The target is carcinoembryonic antigen-related cell adhesion molecule 21 from Myotis, possibly a single domain of it: MEFPAAPARRGLVPWLGLLLAGPASVPTLLASNTTVTENEDAVVMTCYTDEIFITWLFNATSLQLKERMKLSRNRRTLTINPVRREDAGNYQCKVSNPVSSTESAPVELYVKY

The starting binder is an antibody Fv: VH: DVQLQESGPGLVKPSQSLSLTCSVTGYSITILFEWNWIRQFPGNKLEWMGYIDDKGDTAYNPSLKNRVSITRDTSKNQFFLKLNSVTAEDTARYYCTRFRQGLNYWGQGTLVTVSA VL: DIVMTQSQKFMSTSVGDRVSITCKASQNVYINLAWYQQKPGQSPKLLIYSASQRNTGVPDRFTGSGSGTDFTLTINNMKSEDLADYFCQQDLSDPLTFGAGTKLELK

The two are predicted to dock like this:
């Protein structure tokens, strides 16, 4: 749903099982390390999801990729190398399908300097 | 600014090896990204040949994998293309590029002619 | 290999026109699609990455659209400096593959 989908019944107007996608599942975001040292460490964050359309958030807004950041081709992996103090904050992946979107719980990155 | 520049012989005889160097300034080839070789044939067709990444791992176009190797010298911030057993069909302009999201930096390319 | 098809090799256009160049992938590449511009004697330049994102310095008259298998590069208010070859390229999987290109020409 969309709505509470009953099992498909044959003979009903194709309102239900036809064009509806279920709500996007909440993704899980994991980091290789959440406490890292500026200019010495890298961090790898992985978004675990079955959804295809993925965007990344930093402090609840769209992540702006800097030259130190790599987003994998499937968009599920963000690498920051090296980390800088301005990278500290809350990271999320946001996933969507045609009917909904949902965000991971935030992962807070702490940067020592 | 990131800059890439190809160098190497412009004329190679059939059955010999083609060897090219890409010199990179403004960014370390050991950090994050894939460093690619692309060639452009007469008629403008573009073909990806392969890359070497920041960890030194390589991937090659299957159509070329037995003839192509890509290596690097991290102390000089350079990476290299070797293509063995060339024929006239390997005549092309050869580019080195950086992949990040898309191939976002390109050298100016070097023409290599394979001719007897 | 994922085949990228640009069905029109040449397109005639005029300054000020809206031009749309199409690209079709032989299988789903999601949004892993880039567009490149190449002028005579120059290297290709990245215009659009991730199907719709303009690279730094690209004028906003260039827009990319589409996902999956069907993609379009649109040039609004065509300018004379936009006469070039345009290539699409998928970056979902190795080998990276390019379309054969579309050349914009003046009518």
């Amino acid at each position: 749903m969309e709505f509470p989908a009953a099992p498909a019944r044959r003979g009903l107007v194709p309102w239900l099982g036809l064009l509806l996608a279920g709500p996007a599942s909440v993704p899980t975001l994991l980091a290789s390390n959440t406490t890292v040292t500026e200019n010495e460490d890298a961090v790898v964050m992985t978004c675990y999801t079955d959804e295809i359309f993925i965007t990344w958030l930093f402090n609840a807004t769209s992540l702006q990729l800097k030259e130190r950041m790599k987003l994998s081709r499937n968009r599920r992996t963000l690498t920051i190398n090296p980390v800088r103090r301005e990278d500290a904050g809350n990271y999320q992946c946001k996933v969507s399908n045609p009917v909904s979107s949902t965000e991971s719980a935030p992962v807070e990155l702490y940067v020592k300097y | 600014d990131v800059q890439l520049q190809e160098s190497g012989p412009g004329l190679v005889k059939p059955s010999q090896s083609l060897s090219l160097t890409c010199s990179v300034t403004g960014y370390s080839i050991t950090i994050l990204f894939e460093w690619n070789w692309i060639r452009q044939f007469p008629g403008n067709k573009l073909e990806w040949m392969g890359y070497i990444d920041d960890k030194g791992d390589t991937a090659y176009n299957p159509s070329l994998k037995n003839r192509v190797s890509i290596t690097r010298d991290t102390s000089k911030n350079q990476f290299f293309l070797k293509l063995n057993s060339v024929t006239a069909e390997d005549t092309a302009r050869y580019y080195c590029t950086r992949f990040r999201q898309g191939l976002n930096y390109w050298g100016q390319g070097t023409l290599v002619t394979v001719s007897a | 290999d994922i085949v990228m098809t640009q069905s029109q090799k040449f397109m005639s256009t005029s300054v000020g026109d809206r031009v749309s160049i199409t690209c079709k992938a032989s299988q789903n590449v999601y949004i892993n699609l880039a567009w490149y511009q190449q002028k005579p004697g120059q290297s290709p330049k990245l215009l659009i990455y991730s199907a719709s994102q303009r690279n730094t310095g690209v004028p906003d008259r260039f827009t990319g659209s589409g996902s999956g298998t069907d993609f379009t590069l649109t040039i609004n208010n065509m300018k004379s400096e936009d006469l070039a070859d345009y290539f699409c390229q998928q970056d979902l999987s190795d080998p990276l593959t390019f379309g054969a290109g579309t050349k914009l020409e003046l009518k």

The site comprises the target's strand residues M69, K70, L71 and T79 and loop residues I52, F53, L65, E67, R68, R73, R75 and N81. Binder residues carry H: or L: for the heavy or light chain, target residues have no prefix, and numbering is sequential along each chain. All structures and binding effects here are computed, and only experiments could confirm them. Each step mutates the template, the best design so far.

What happens when two aromatic residues are enlarged by H:F33W/L:Y30W?

Computed binding goes down sharply, and the template stays. Originally, H:F33 in CDR-H1 rests against K70, and L:Y30 in CDR-L1 against I52. The variant cannot be placed reliably on the target, so its contacts offer no explanation.

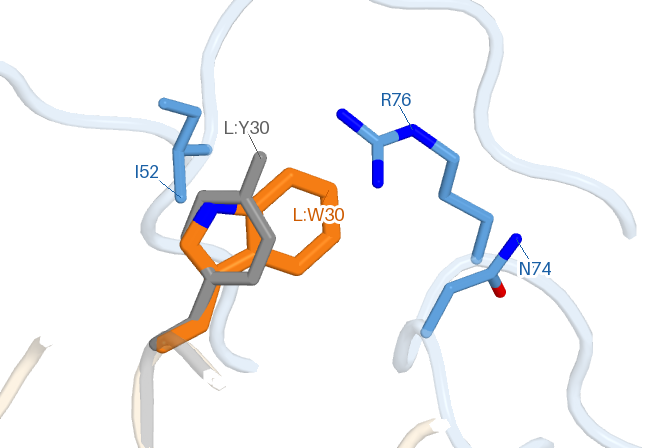
L:Y30W is laid onto the earlier pose near I52, N74 and R76, with the old side chain gray, the new one orange and target residues blue. Each close-up shows one of several predicted models, with close polar atoms joined by dashes; the discussion ignores those that don't recur across predictions.

How does H:R100S in CDR-H3 fare?

Computed binding goes up greatly, and this variant becomes the template. The arginine forms a salt bridge with E67 and hydrogen bonds to the L65 and K66 backbones, whereas serine has no stable partner. H:F99 also loses contact with R73. However, H:Y27 now lies against E67, and H:Y105 hydrogen bonds to it. Removing the long side chain may let these tyrosines settle around the glutamate.

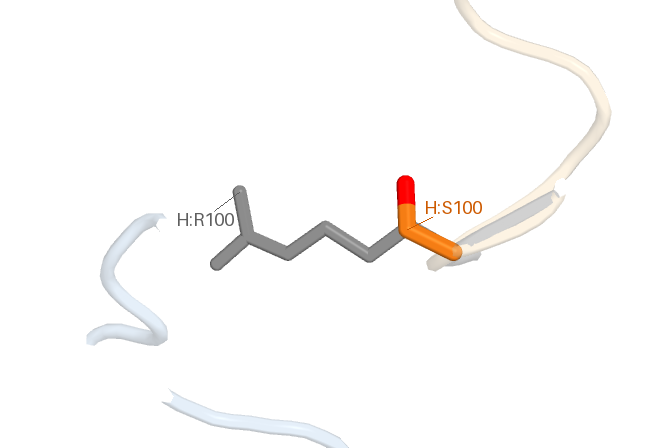
H:R100S is shown with the old binder laid onto the new pose and no target residue close enough to draw.

What does H:F33W do on its own?

It sends computed binding far down and is discarded. Phenylalanine contacts E67 and K70, while tryptophan contacts M69 and K70. Both newly gained tyrosine contacts with E67 disappear, as does the contact of H:Q101 with L65, suggesting that the larger ring displaces its neighbours.

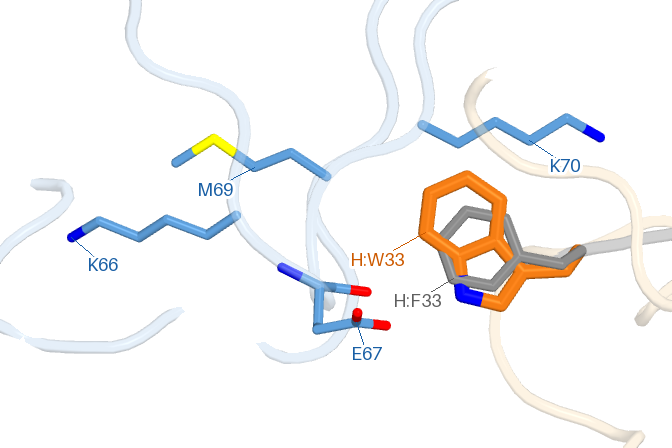
H:F33W is shown with K66, E67, M69 and K70.

What follows from H:L32N, one position earlier?

Computed binding goes down, so leucine stays. It nestles among R68, M69, K70, T79 and N81, and its backbone hydrogen bonds to K70. Asparagine offers only a hydrogen bond to the N81 backbone. Although much of this patch is polar, its side-chain carbons probably favor a hydrophobic partner.

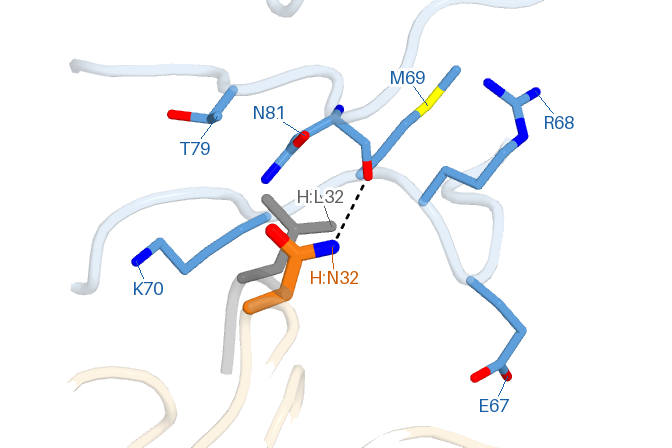
H:L32N is shown with R68, M69, K70, T79 and N81.

What is the effect of H:Y51E/L:Y30N?

The pair brings computed binding down and is dropped. In CDR-H2, glutamate turns the marginal contact of H:Y51 with R73 into a salt bridge. L:Y30 lies against I52 and F53, while asparagine keeps the F53 contact and bonds to the I52 backbone. H:E34 gains a salt bridge with K70, but H:Y27 no longer rests on E67. The added polar contacts may not repay the lost packing.

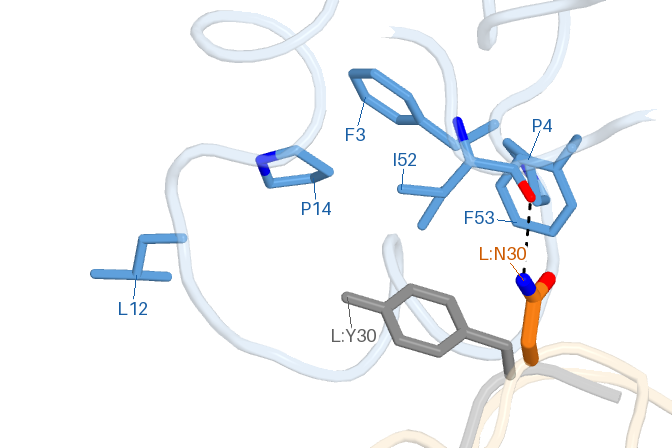
L:Y30N is shown with nearby target residues, including I52 and F53.

Where does H:L32N/H:Q101H lead?

Computed binding goes down steeply, leaving the template unchanged. In a shifted pose, H:N32 keeps the backbone bond to K70 and engages N81, but loses leucine's broad packing. Histidine retains the contact of H:Q101 with L65 but not its bond to the L71 backbone. New packing of H:Y105 against E67 and L:Y49 against L65 does not compensate. Since H:L32N alone costs less, histidine appears to add harm in this combination.

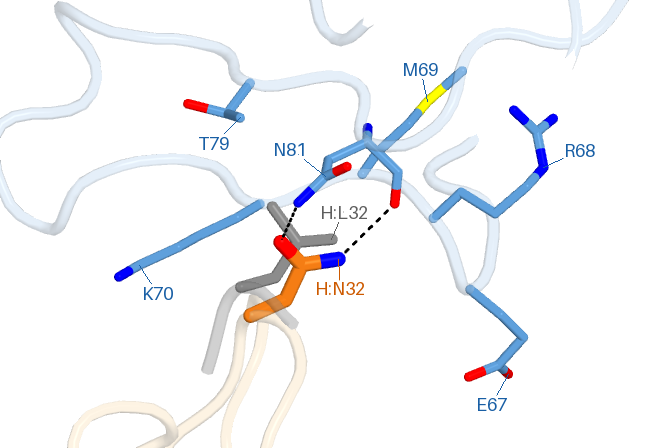
H:L32N is shown among E67, R68, M69, K70, T79 and N81.

How does the design respond to H:F33Y/L:Y30N?

Its computed binding goes down, and neither mutation is kept. Tyrosine trades the ring's packing against E67 and K70 for hydrogen bonds to the R68 and M69 backbones. L:N30 again bonds to the I52 backbone and touches F53. The pose shifts, bringing H:E34 to K70 and L:N32 against R75, while H:Y27 loses E67 and H:L32 loses N81. Either mutation could be responsible.

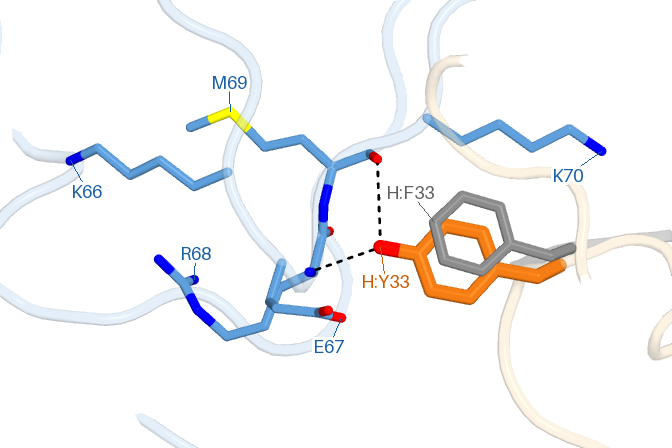
H:F33Y is shown with the target stretch from K66 to K70.

What comes of H:I31T/L:Q53N?

Computed binding goes up, and both mutations enter the template. H:I31 only grazes N81, whereas H:T31 hydrogen bonds to it through the binder's backbone. Neither residue at L:53 holds a lasting target contact. Hydrogen bonds are lost from the H:L32 backbone to K70, from H:Y105 to E67 and from L:S50 to R75, so the contacts do not readily explain the gain.

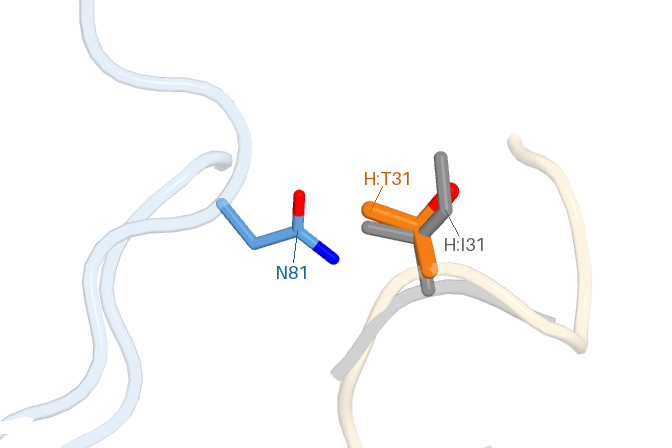
H:I31T is shown beside N81.

What about the light-chain pair L:Y30I/L:L92K?

Together they move computed binding up and are carried forward. In this template L:Y30 contacts only I52, while isoleucine reaches both I52 and F53, plausibly a better fit to this hydrophobic patch. In CDR-L3, L:L92 brushes R73, and lysine finds no consistent partner. Neither mutation is tested alone, so the credit belongs to the pair.

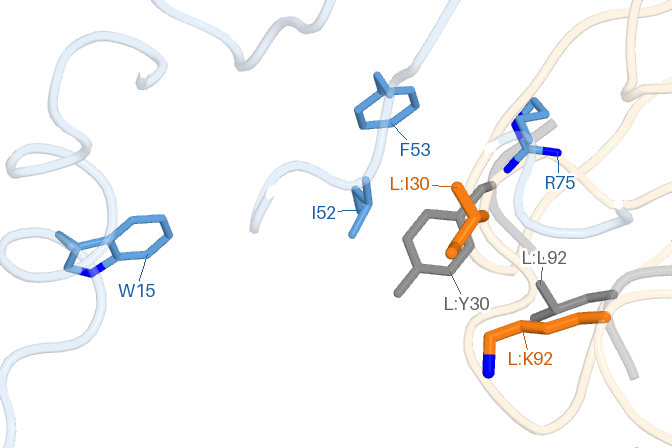
L:Y30I/L:L92K is shown with W15, I52, F53 and R75.

How does H:L32Q/H:Y51I compare with this template?

Computed binding goes far down, and the pair is rejected. Glutamine replaces leucine's packing with a hydrogen bond to the R68 backbone, and H:I51 loses the tyrosine's faint contact with R73. H:Y105 engages E67, but H:Y27 lets go of it, and H:T31 loses its bond to N81. This fits a preference for a hydrophobic residue at H:32, though H:Y51I may contribute.

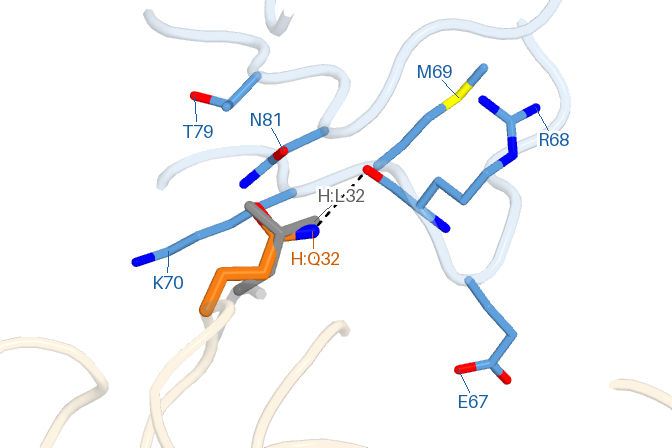
H:L32Q is shown with R68, M69, K70, T79 and N81.

What results from L:I31Q?

Computed binding stays about level, and the template keeps isoleucine. The old side chain lies against R75 and the new one against F53, apparently an even exchange.

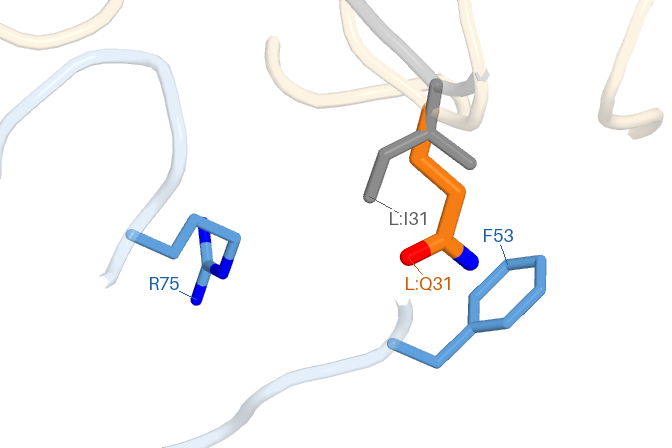
L:I31Q is shown with F53 and R75.

What does H:R98K/H:Q101V do in CDR-H3?

It drives computed binding down sharply and is not kept. Lysine preserves the positive charge, yet arginine's salt bridge with E67 gives way to a bond to that residue's backbone. Valine extends the glutamine's L65 contact to L71 and R75. H:F33 gains contact with E67, but H:Y27 leaves E67 for the N81 backbone, H:L32 loses R68, and the acidic H:D1 comes close to E67. Disruption around this glutamate is a plausible cause, although the mutations are not separated.

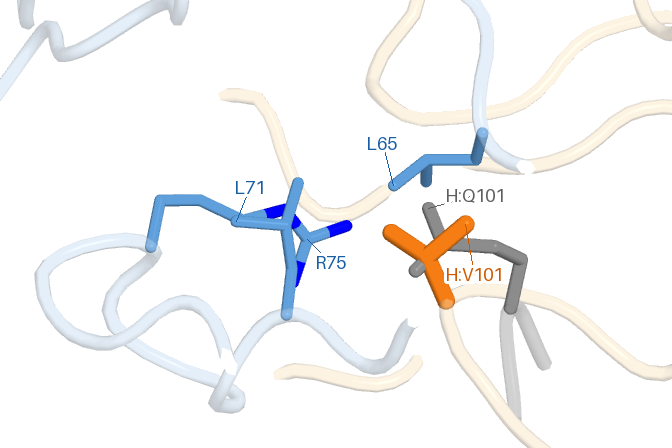
H:Q101V is shown with L65, L71 and R75.

What if H:F33L replaces the ring with an aliphatic side chain?

Computed binding goes down, so phenylalanine remains. The ring now contacts both M69 and K70, while leucine reaches only K70. L:I31 gains contact with F53, but that seems too little to offset the reduced coverage of the strand.

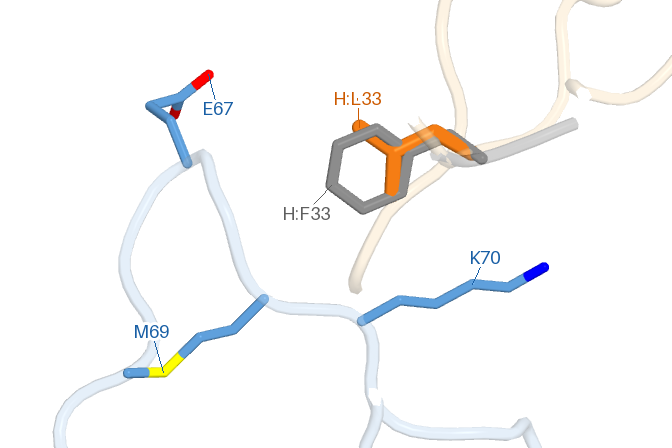
H:F33L is shown with E67, M69 and K70.

What happens when L:D94N removes a negative charge?

There is little change in computed binding, and aspartate is retained. Its salt bridge with R73 becomes a hydrogen bond, suggesting that a neutral polar partner is enough here.

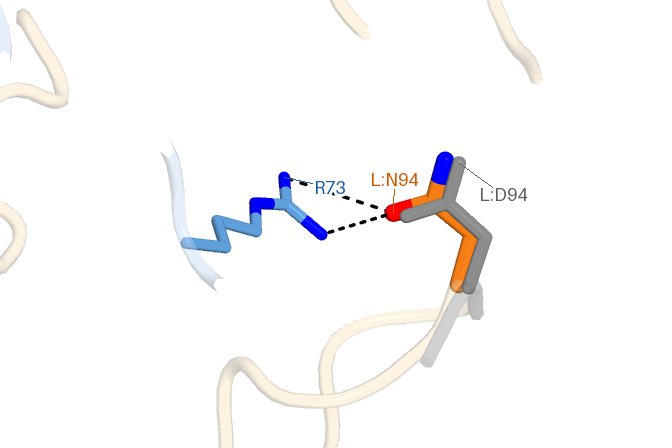
L:D94N is shown beside R73.

How does H:T31I/H:F33Y turn out?

Computed binding goes down, and the template stands. Isoleucine touches N81 but lacks threonine's backbone bond to it. Tyrosine keeps the M69 and K70 contacts and adds bonds to the R68 and M69 backbones, while H:E34 gains K70 and H:Y105 gains E67. As in the earlier variant with H:F33Y, however, H:Y27 loses its hold on E67, which may outweigh these additions.

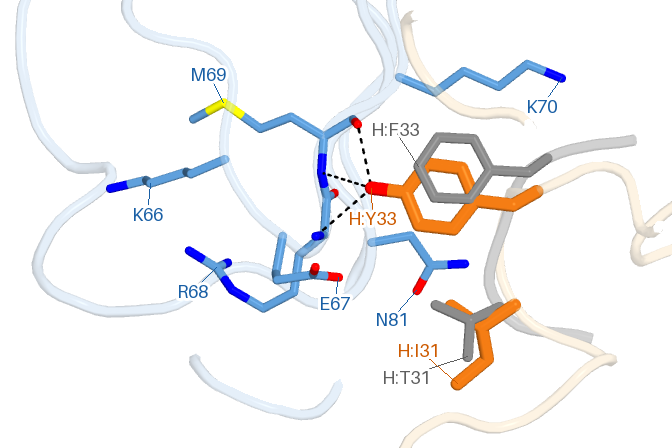
H:T31I/H:F33Y is shown with K66 through K70 and N81.

The best design carries H:I31T/H:R100S/L:Y30I/L:Q53N/L:L92K, with computed binding far above the start and a confidently predicted interface: VH: DVQLQESGPGLVKPSQSLSLTCSVTGYSITTLFEWNWIRQFPGNKLEWMGYIDDKGDTAYNPSLKNRVSITRDTSKNQFFLKLNSVTAEDTARYYCTRFSQGLNYWGQGTLVTVSA VL: DIVMTQSQKFMSTSVGDRVSITCKASQNVIINLAWYQQKPGQSPKLLIYSASNRNTGVPDRFTGSGSGTDFTLTINNMKSEDLADYFCQQDKSDPLTFGAGTKLELK

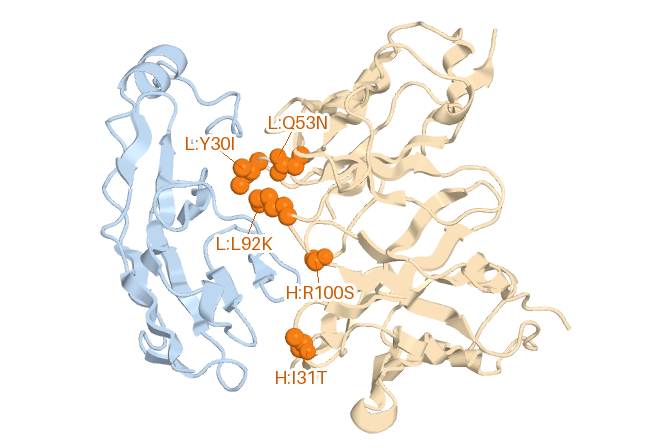
The final complex is shown with the target pale blue, the binder pale orange and side chains that differ from the start as orange spheres.

For this target, the predictions favor a hydrophobic center in CDR-H1, with leucine at H:32 spanning R68, M69, K70, T79 and N81, and phenylalanine at H:33 against M69 and K70. They favor holding E67 with H:R98 and H:Y27, alongside a small serine at H:100. R73 pairs with the acidic H:E34 and L:D94, though asparagine serves about as well at L:94. Around these, H:Q101 meets L65, L:N32 bonds to R75 and the R73 backbone, and L:31 accepts isoleucine or glutamine. H:T31 at N81 and L:I30 against I52 and F53 are also favored, each as part of a pair of mutations.

The predictions argue against amides at H:32, against tryptophan, leucine and probably tyrosine at H:33, and against changes that pull H:Y27 away from E67. Extra hydrogen bonds or salt bridges generally fail to raise computed binding here when they come at the expense of that packing.